Mutational analysis of a minibinder against an XRE family transcriptional regulator

The target was an XRE family transcriptional regulator from Bacillaceae.

Target sequence: MSINNFGRDIKALRTNRKIGSRELSRLIGKAETYISQLERGLIKKPDYDTAYDIVKHLGWDENKIEGILDKLYQIKSTERIAAEAAVANQNEARAAAIEEMWLQRQVDIDSDPVYLEKNRLTPDMINFESEWMQELIDKLEEQNEEIKMELSFNIEKNAKTFESVLNNLHSLLTSMRKDRKNFNFFVDLFKNDLSILSEESKDRILITIKEEVKKA

Starting minibinder sequence: SRDMALAAFYNSDDDNHKTLRRMLNDDDGDIDPEDRAALLDLAYRLGLMVIQEQKGFSSVDEADAYVR

In silico complex, binder last:
Amino acid sequence: MSINNFGRDIKALRTNRKIGSRELSRLIGKAETYISQLERGLIKKPDYDTAYDIVKHLGWDENKIEGILDKLYQIKSTERIAAEAAVANQNEARAAAIEEMWLQRQVDIDSDPVYLEKNRLTPDMINFESEWMQELIDKLEEQNEEIKMELSFNIEKNAKTFESVLNNLHSLLTSMRKDRKNFNFFVDLFKNDLSILSEESKDRILITIKEEVKKA
Amino acid sequence: SRDMALAAFYNSDDDNHKTLRRMLNDDDGDIDPEDRAALLDLAYRLGLMVIQEQKGFSSVDEADAYVR
Repeated sequence: MSINNFGRDIKALRTNRKIGSRELSRLIGKAETYISQLERGLIKKPDYDTAYDIVKHLGWDENKIEGILDKLYQIKSTERIAAEAAVANQNEARAAAIEEMWLQRQVDIDSDPVYLEKNRLTPDMINFESEWMQELIDKLEEQNEEIKMELSFNIEKNAKTFESVLNNLHSLLTSMRKDRKNFNFFVDLFKNDLSILSEESKDRILITIKEEVKKA
Repeated sequence: SRDMALAAFYNSDDDNHKTLRRMLNDDDGDIDPEDRAALLDLAYRLGLMVIQEQKGFSSVDEADAYVR
């Protein structure tokens, strides 16, 4: 059975309002069989303007129609498609810029261990380093709001445990300015997708971490 | 649970939600059971949209996973 949530819901809504399928087709300026074909799944993907007119004639608040069509039926306006593409392009460009800057900094340091000493940081170079770090912090702060939403559901259940997590994370993050090895550790750990690890793999990693922390 | 989404729907002040509640309560007897089931499912999904907005989920599917 082909499940078309839009056609199914339109049939139920118009029938309850006692509007015939041919009548609704005429109201939206379509052939008299259009709504019947939509409800039976013969029309698989109505365009946004047509879907908007259908729902409008069924009495939905115009201020809510665009959101409902997008979120419940994945019928997107041209404006929403463009906005989502622009955000995706900005996120890709931002990620690429951050990666390029980080890789260039790493190459400079790793390829010449006396790089900073030999070239002696001028006031302009020091200012650039500070501005680059501030830009990275600003980008991390933007991403932090998204991470807070992902964590919020766990914090309510585990408040005391999560306070310890935040304190230890803060300690690691603040140390990265003073200890390049801590920065490399953080990056190497999280450039891997940890979400795909098996439970067995996660357990082994946690045991190793506990043992190494104990030695410190 | 499904009850969280339905409660969000029934407690909503949204005019479209109020209209749908009237449709569900105004059963004149000849409403096709398939159409009534569709309206009940729509009510559930509208409740998920309320939960999505309240909790800041990026999609209705995430809200659905949360309540289940």

All structures were predicted, and every judgement of binding was computed from their interfaces rather than measured.

1. Met23→Leu/Lys55→Val/Val60→Gln, made in the starting binder as the first baseline, was predicted to destabilize the complex. Met23 in helix 2 had lain against target Leu13, Asn16 and Arg17, whereas the shorter leucine reached only Asn16. In helix 4, polar Gln60 gave up most of valine's packing against target Lys71 and Leu72. Position 55 had no lasting contact, so the two packing losses were the likelier causes.

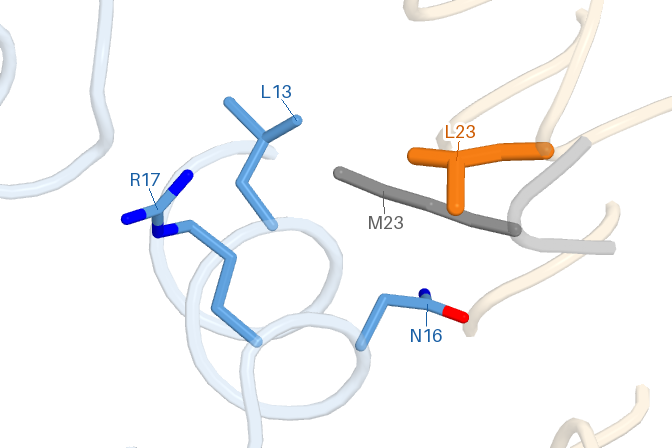
Met23→Leu is shown beside target Leu13, Asn16 and Arg17, with the old side chain in gray, the new one in orange and target residues in blue. In every panel, a dashed line is a polar contact in that particular model; the text counts only contacts that most of the models share.

2. With Leu39→Phe/Met49→Phe/Gln52→Trp in helix 3, predicted affinity decreased sharply. Leu39 had rested on target Ala12 and Leu13, Met49 on Ile68, Lys71 and Leu72, and Gln52 on Lys71. The variant could not be placed reliably, perhaps because one or more aromatic rings were too bulky for these sites.

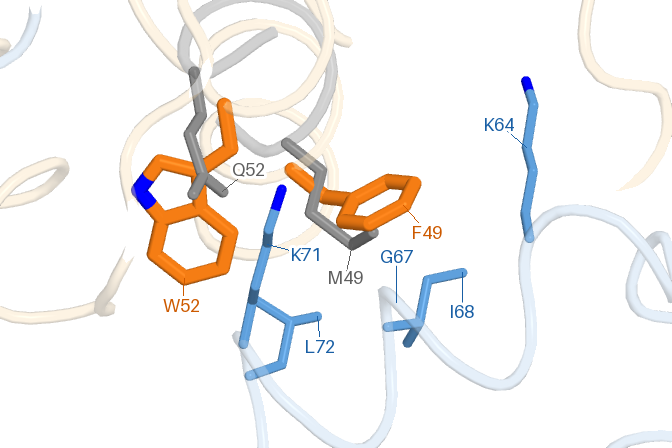
Met49→Phe/Gln52→Trp is shown with target Lys64, Gly67, Ile68, Lys71 and Leu72.

3. Asp35→Lys/Asp41→Trp, also in helix 3, was predicted to be very harmful. The aspartates had formed salt bridges with target Lys11 and Arg8, respectively. No dependable binding mode emerged, suggesting that this basic patch needed at least one of its acidic partners.

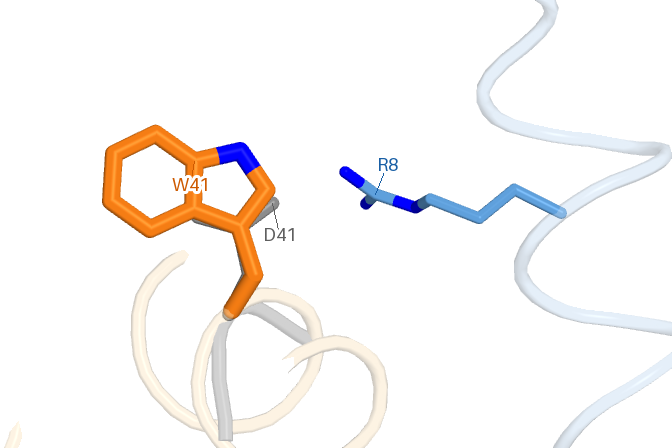
Asp41→Trp is overlaid on the baseline pose beside target Arg8.

4. After Asn16→Asp/Met23→Leu/Leu46→Ile, the modelled interface deteriorated. Binder Asp16 in helix 2 kept the hydrogen bond to the backbone of target Asp61, but brought a like charge near that residue. Leu23 again lacked methionine's contacts with target Leu13 and Arg17, while Ile46 in helix 3 retained target Trp60 but lost Leu72. Any of the three could have contributed.

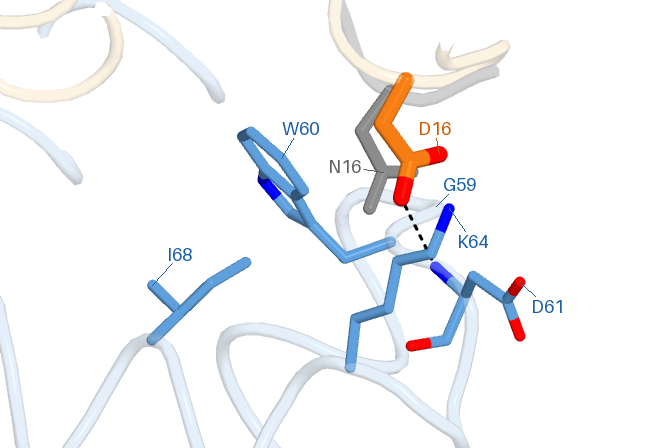
Binder Asn16→Asp is shown among target Gly59, Trp60, Asp61, Lys64 and Ile68.

5. Ile31→Gln/Leu40→Glu increased predicted affinity and became the baseline. In the loop before helix 3, Ile31 had only grazed target Asn16. Glutamine packed against that residue and hydrogen-bonded to it, to target Thr15 and to the backbone of Ala12. An amide can both donate and accept hydrogen bonds, which suited this polar patch. Position 40 made no stable contact, making Gln31 the more plausible contributor, although it was not tested alone.

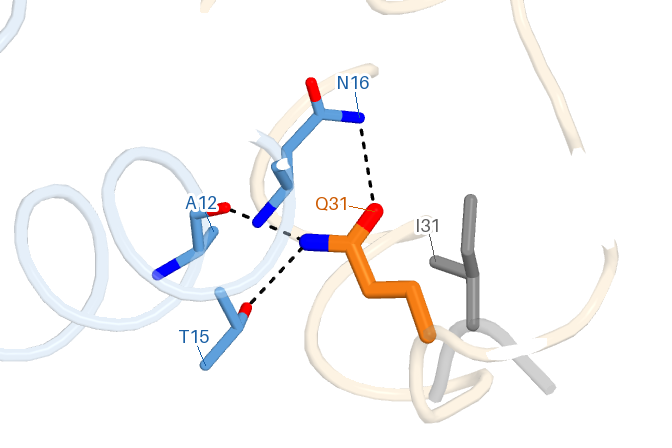
Ile31→Gln is shown with target Ala12, Thr15 and Asn16.

6. Asn16→Val/Leu46→Phe/Gln52→Glu was predicted to stabilize the complex, and all three mutations were carried forward. Val16 gave up the hydrogen bond to the backbone of target Asp61 but extended its packing from Trp60 and Asp61 to Lys64 and Ile68. Phe46 added target Ile68 to the existing contacts with Trp60 and Leu72, and Glu52 gained a salt bridge with target Lys71. Fuller nonpolar packing and charge pairing may both have helped, but their shares could not be separated.

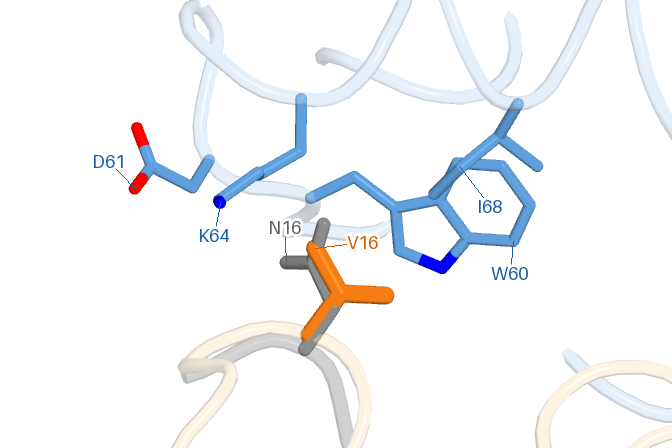
Binder Asn16→Val is shown near target Trp60, Asp61, Lys64 and Ile68, with the old binder overlaid on the new pose.

7. Asp3→Glu/Arg21→Gln left predicted binding essentially unchanged, and the baseline was retained. These positions, in helices 1 and 2, had no persistent contact with the target before or after mutation, which was consistent with the neutral result.

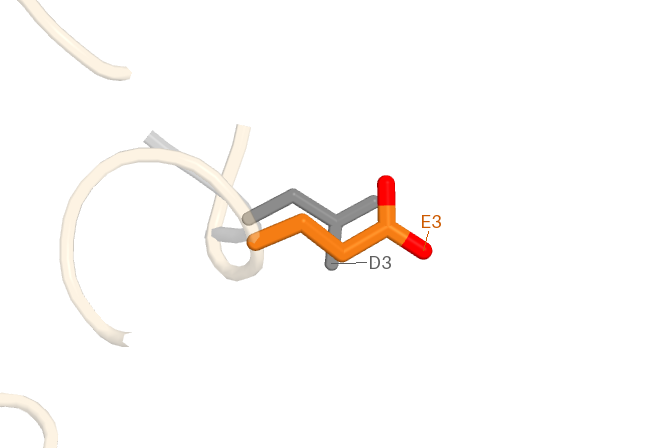
Asp3→Glu is shown with no target residue near enough to draw.

8. With Val16→Asn/Gln31→Ile, which restored two starting residues, predicted binding was weaker. Binder Asn16 recovered its hydrogen bond to the backbone of target Asp61, but packed only against Trp60. Ile31 lost the hydrogen bonds to target Ala12, Thr15 and Asn16. The reversal supported the value of Val16 and Gln31 as a pair without distinguishing between them.

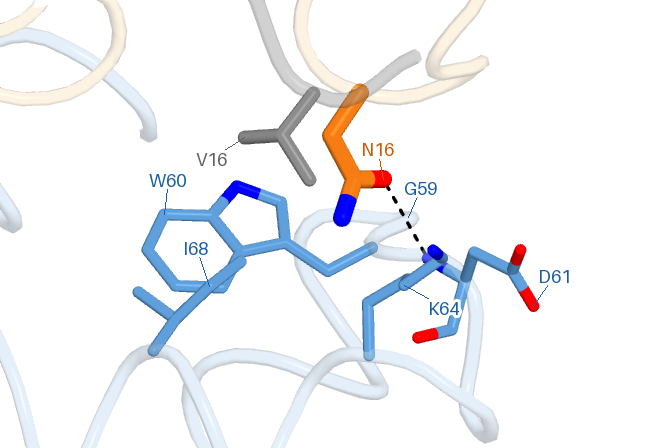
Val16→Asn is shown with target Gly59, Trp60, Asp61, Lys64 and Ile68.

9. Val16→Asp/Ala37→Glu was predicted to be harmful. Asp16 hydrogen-bonded to the backbone of target Asp61 but lost valine's packing against Lys64 and Ile68, again suggesting that nonpolar contact mattered more here than that bond. Position 37 in helix 3 had no regular target partner. Binder Gln31 also lost its hydrogen bonds to the target, and a salt bridge gained between binder Asp32 and target Lys11 apparently did not compensate.

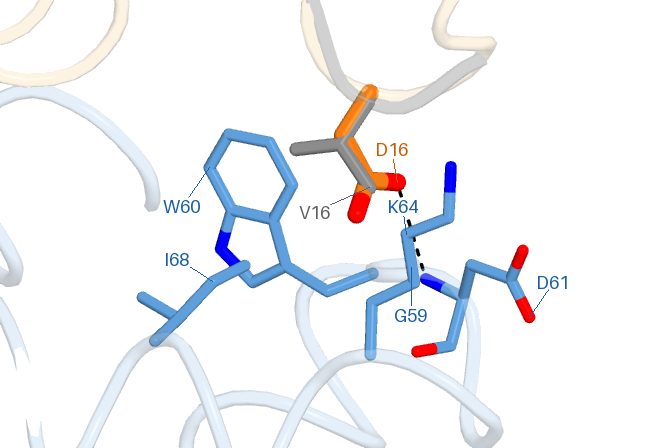
Val16→Asp is shown near target Trp60, Asp61, Lys64 and Ile68, with the old binder overlaid on the new pose.

10. Gln31→His/Arg45→His/Met49→Gln was predicted to destabilize the complex severely. Besides replacing the hydrogen-bonding Gln31, it removed Arg45 of helix 3, which had paired with target Asp9 and leaned on Leu72. Histidine is shorter and mostly uncharged, and glutamine at position 49 was probably too polar for target Ile68 and Leu72. The variant's placement was too uncertain to check these explanations.

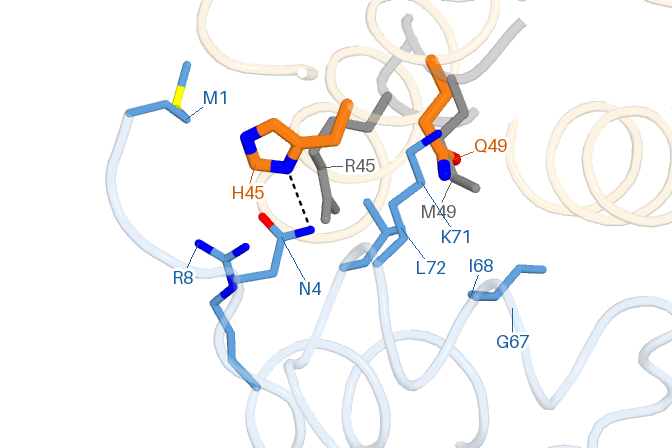
Arg45→His/Met49→Gln is shown with target residues including Arg8, Ile68, Lys71 and Leu72.

11. Following Asp14→Glu/Asp30→Glu/Leu39→Pro, predicted affinity decreased greatly, and no trustworthy pose remained. Both loop mutations conserved charge: Asp14 had formed a salt bridge with target Lys64, and Asp30 had just brushed Lys18. Proline was the stronger suspect, since it lacks a backbone amide hydrogen and could have distorted helix 3 where Leu39 had met target Ala12, Leu13 and Asn16.

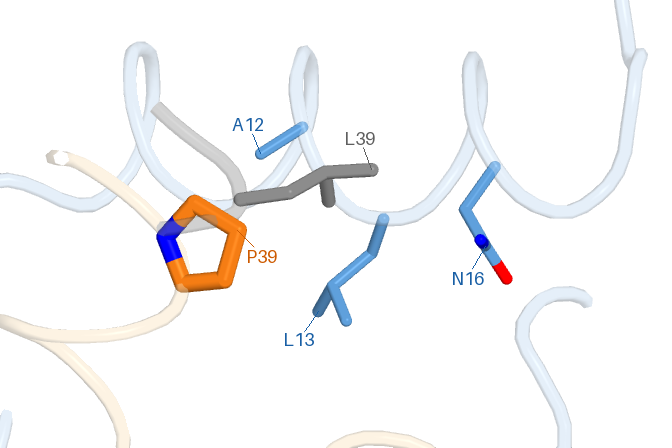
Leu39→Pro is shown beside target Ala12, Leu13 and Asn16.

12. With Tyr10→Leu/Val16→Asp/Phe46→Ile/Lys55→Phe, the modelled interface deteriorated markedly. Asp16 sat near the like charge of target Asp61, and Ile46 kept only a glancing contact with target Leu72. Both positions lost target Trp60 and Ile68, probably leaving that hydrophobic surface poorly covered. Positions 10 and 55 had no steady partners on the target, though effects on the binder's fold could not be excluded.

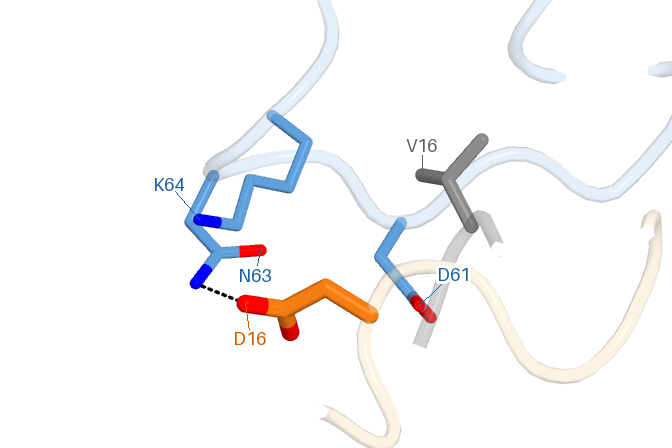
Val16→Asp is shown near target Asp61, Asn63 and Lys64, with the old binder overlaid on the new pose.

13. Asp14→Gln/Leu39→Met/Asp41→Gln/Asp61→Tyr made predicted binding much weaker. The neutral glutamines lost the salt bridges to target Lys64 and Arg8, and Met39 no longer packed against target Leu13. Binder position 61 in helix 4 exchanged marginal contacts with target Met1 and Ile3 for an equally faint one with Glu145. The binder also shifted, possibly because it had lost charged anchors at separate parts of the site.

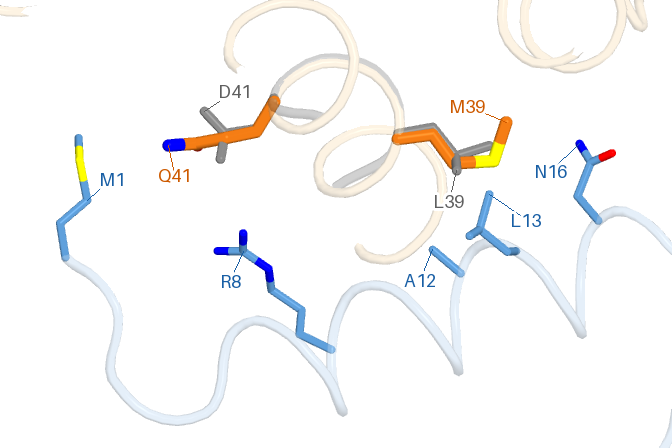
Leu39→Met/Asp41→Gln is shown near target Arg8, Ala12, Leu13 and Asn16, with the old binder overlaid on the new pose.

14. Val16→Arg/Leu42→Tyr was predicted to be highly harmful. Val16 had nestled among target Trp60, Asp61, Lys64 and Ile68, and Leu42 in helix 3 had contacted target Leu13. The larger, more polar replacements may have crowded these sites, but there was no reliable model of the complex to confirm this.

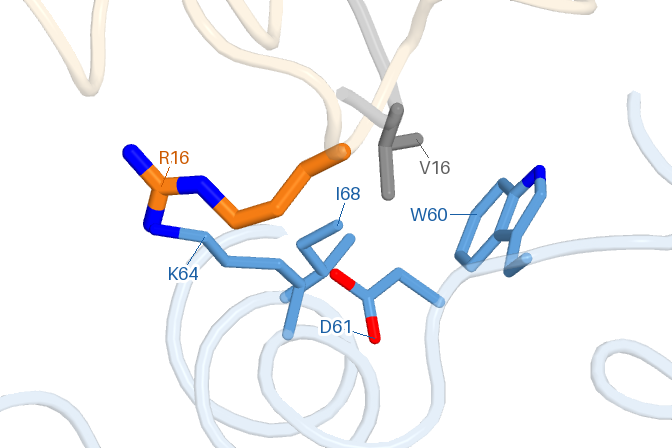
Val16→Arg is overlaid on the baseline pose beside target Trp60, Asp61, Lys64 and Ile68.

15. After Ala7→Asp/Thr19→Ser/Asn25→Arg/Glu34→Asp, the modelled interface improved, and the variant became the baseline. None of these positions, spread over helices 1 to 3, engaged the target consistently in either form. Direct contacts therefore did not explain the gain.

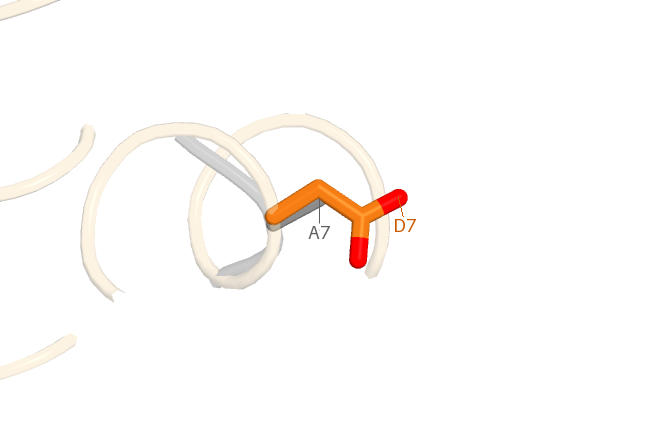
Ala7→Asp is shown with the old binder overlaid on the new pose and no target residue close enough to draw.

16. Met23→Thr/Ala38→Tyr/Met49→Leu/Asp61→Ala caused a large decrease in predicted affinity. Thr23 lost target Leu13 and Arg17, and Leu49 lost target Ile68, suggesting that methionine's reach was useful at both positions. Tyr38 in helix 3 still lay against target Arg8, while Ala61 lost the hydrogen bond from binder Asp61 to the backbone of target Ser2. The binder moved, and Gln31 lost its hydrogen bonds to target Ala12 and Thr15. No single mutation could be held responsible.

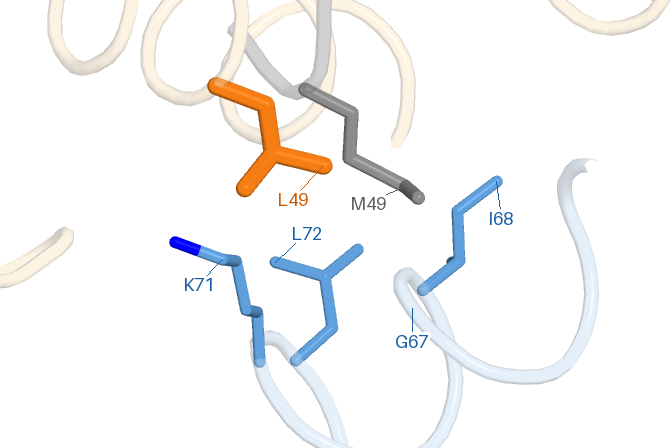
Met49→Leu is shown with target Gly67, Ile68, Lys71 and Leu72.

The best design was that of trial 15, which also carried the mutations of trials 5 and 6. Its interface was modelled with confidence, and its predicted binding was far stronger than that of the starting design.

Final minibinder sequence: SRDMALDAFYNSDDDVHKSLRRMLRDDDGDQDPDDRAALEDLAYRFGLMVIEEQKGFSSVDEADAYVR

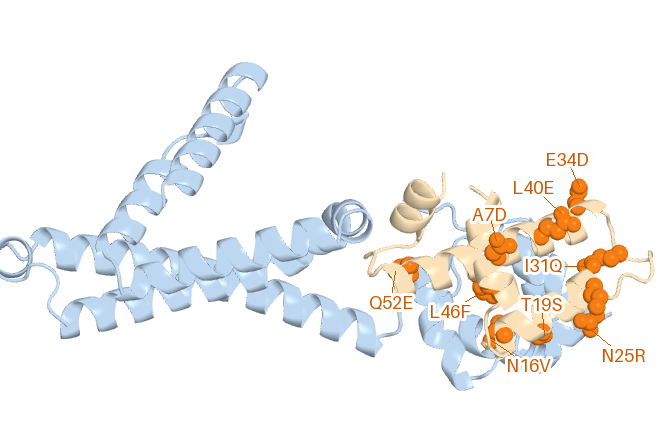
The whole final complex is shown with the target in pale blue, the binder in pale orange and the side chains that differ from the start as orange spheres.

Overall, the predictions favored a nonpolar centre bordered by matched polar and charged residues, although each preference was inferred from mutations made in combination. In the centre, they favored compact Val16, aromatic Phe46, flexible Met49 and nonpolar Val60 over the target surface formed by Trp60, Ile68 and Leu72. Binder Met23, Leu39 and Leu42 covered target Leu13. At the border, they favored an amide at binder position 31 for target Ala12, Thr15 and Asn16, and Arg45 opposite target Asp9. Acidic side chains at binder positions 14, 35, 41 and 52 matched target Lys64, Lys11, Arg8 and Lys71, respectively.

The predictions disfavored designs that removed those acids at positions 14, 35 or 41, put polar or charged residues at position 16, or used side chains with less reach at positions 23, 46 or 49. They also argued against aromatic bulk at positions 39, 42, 49 or 52, and against proline in the contact face of helix 3.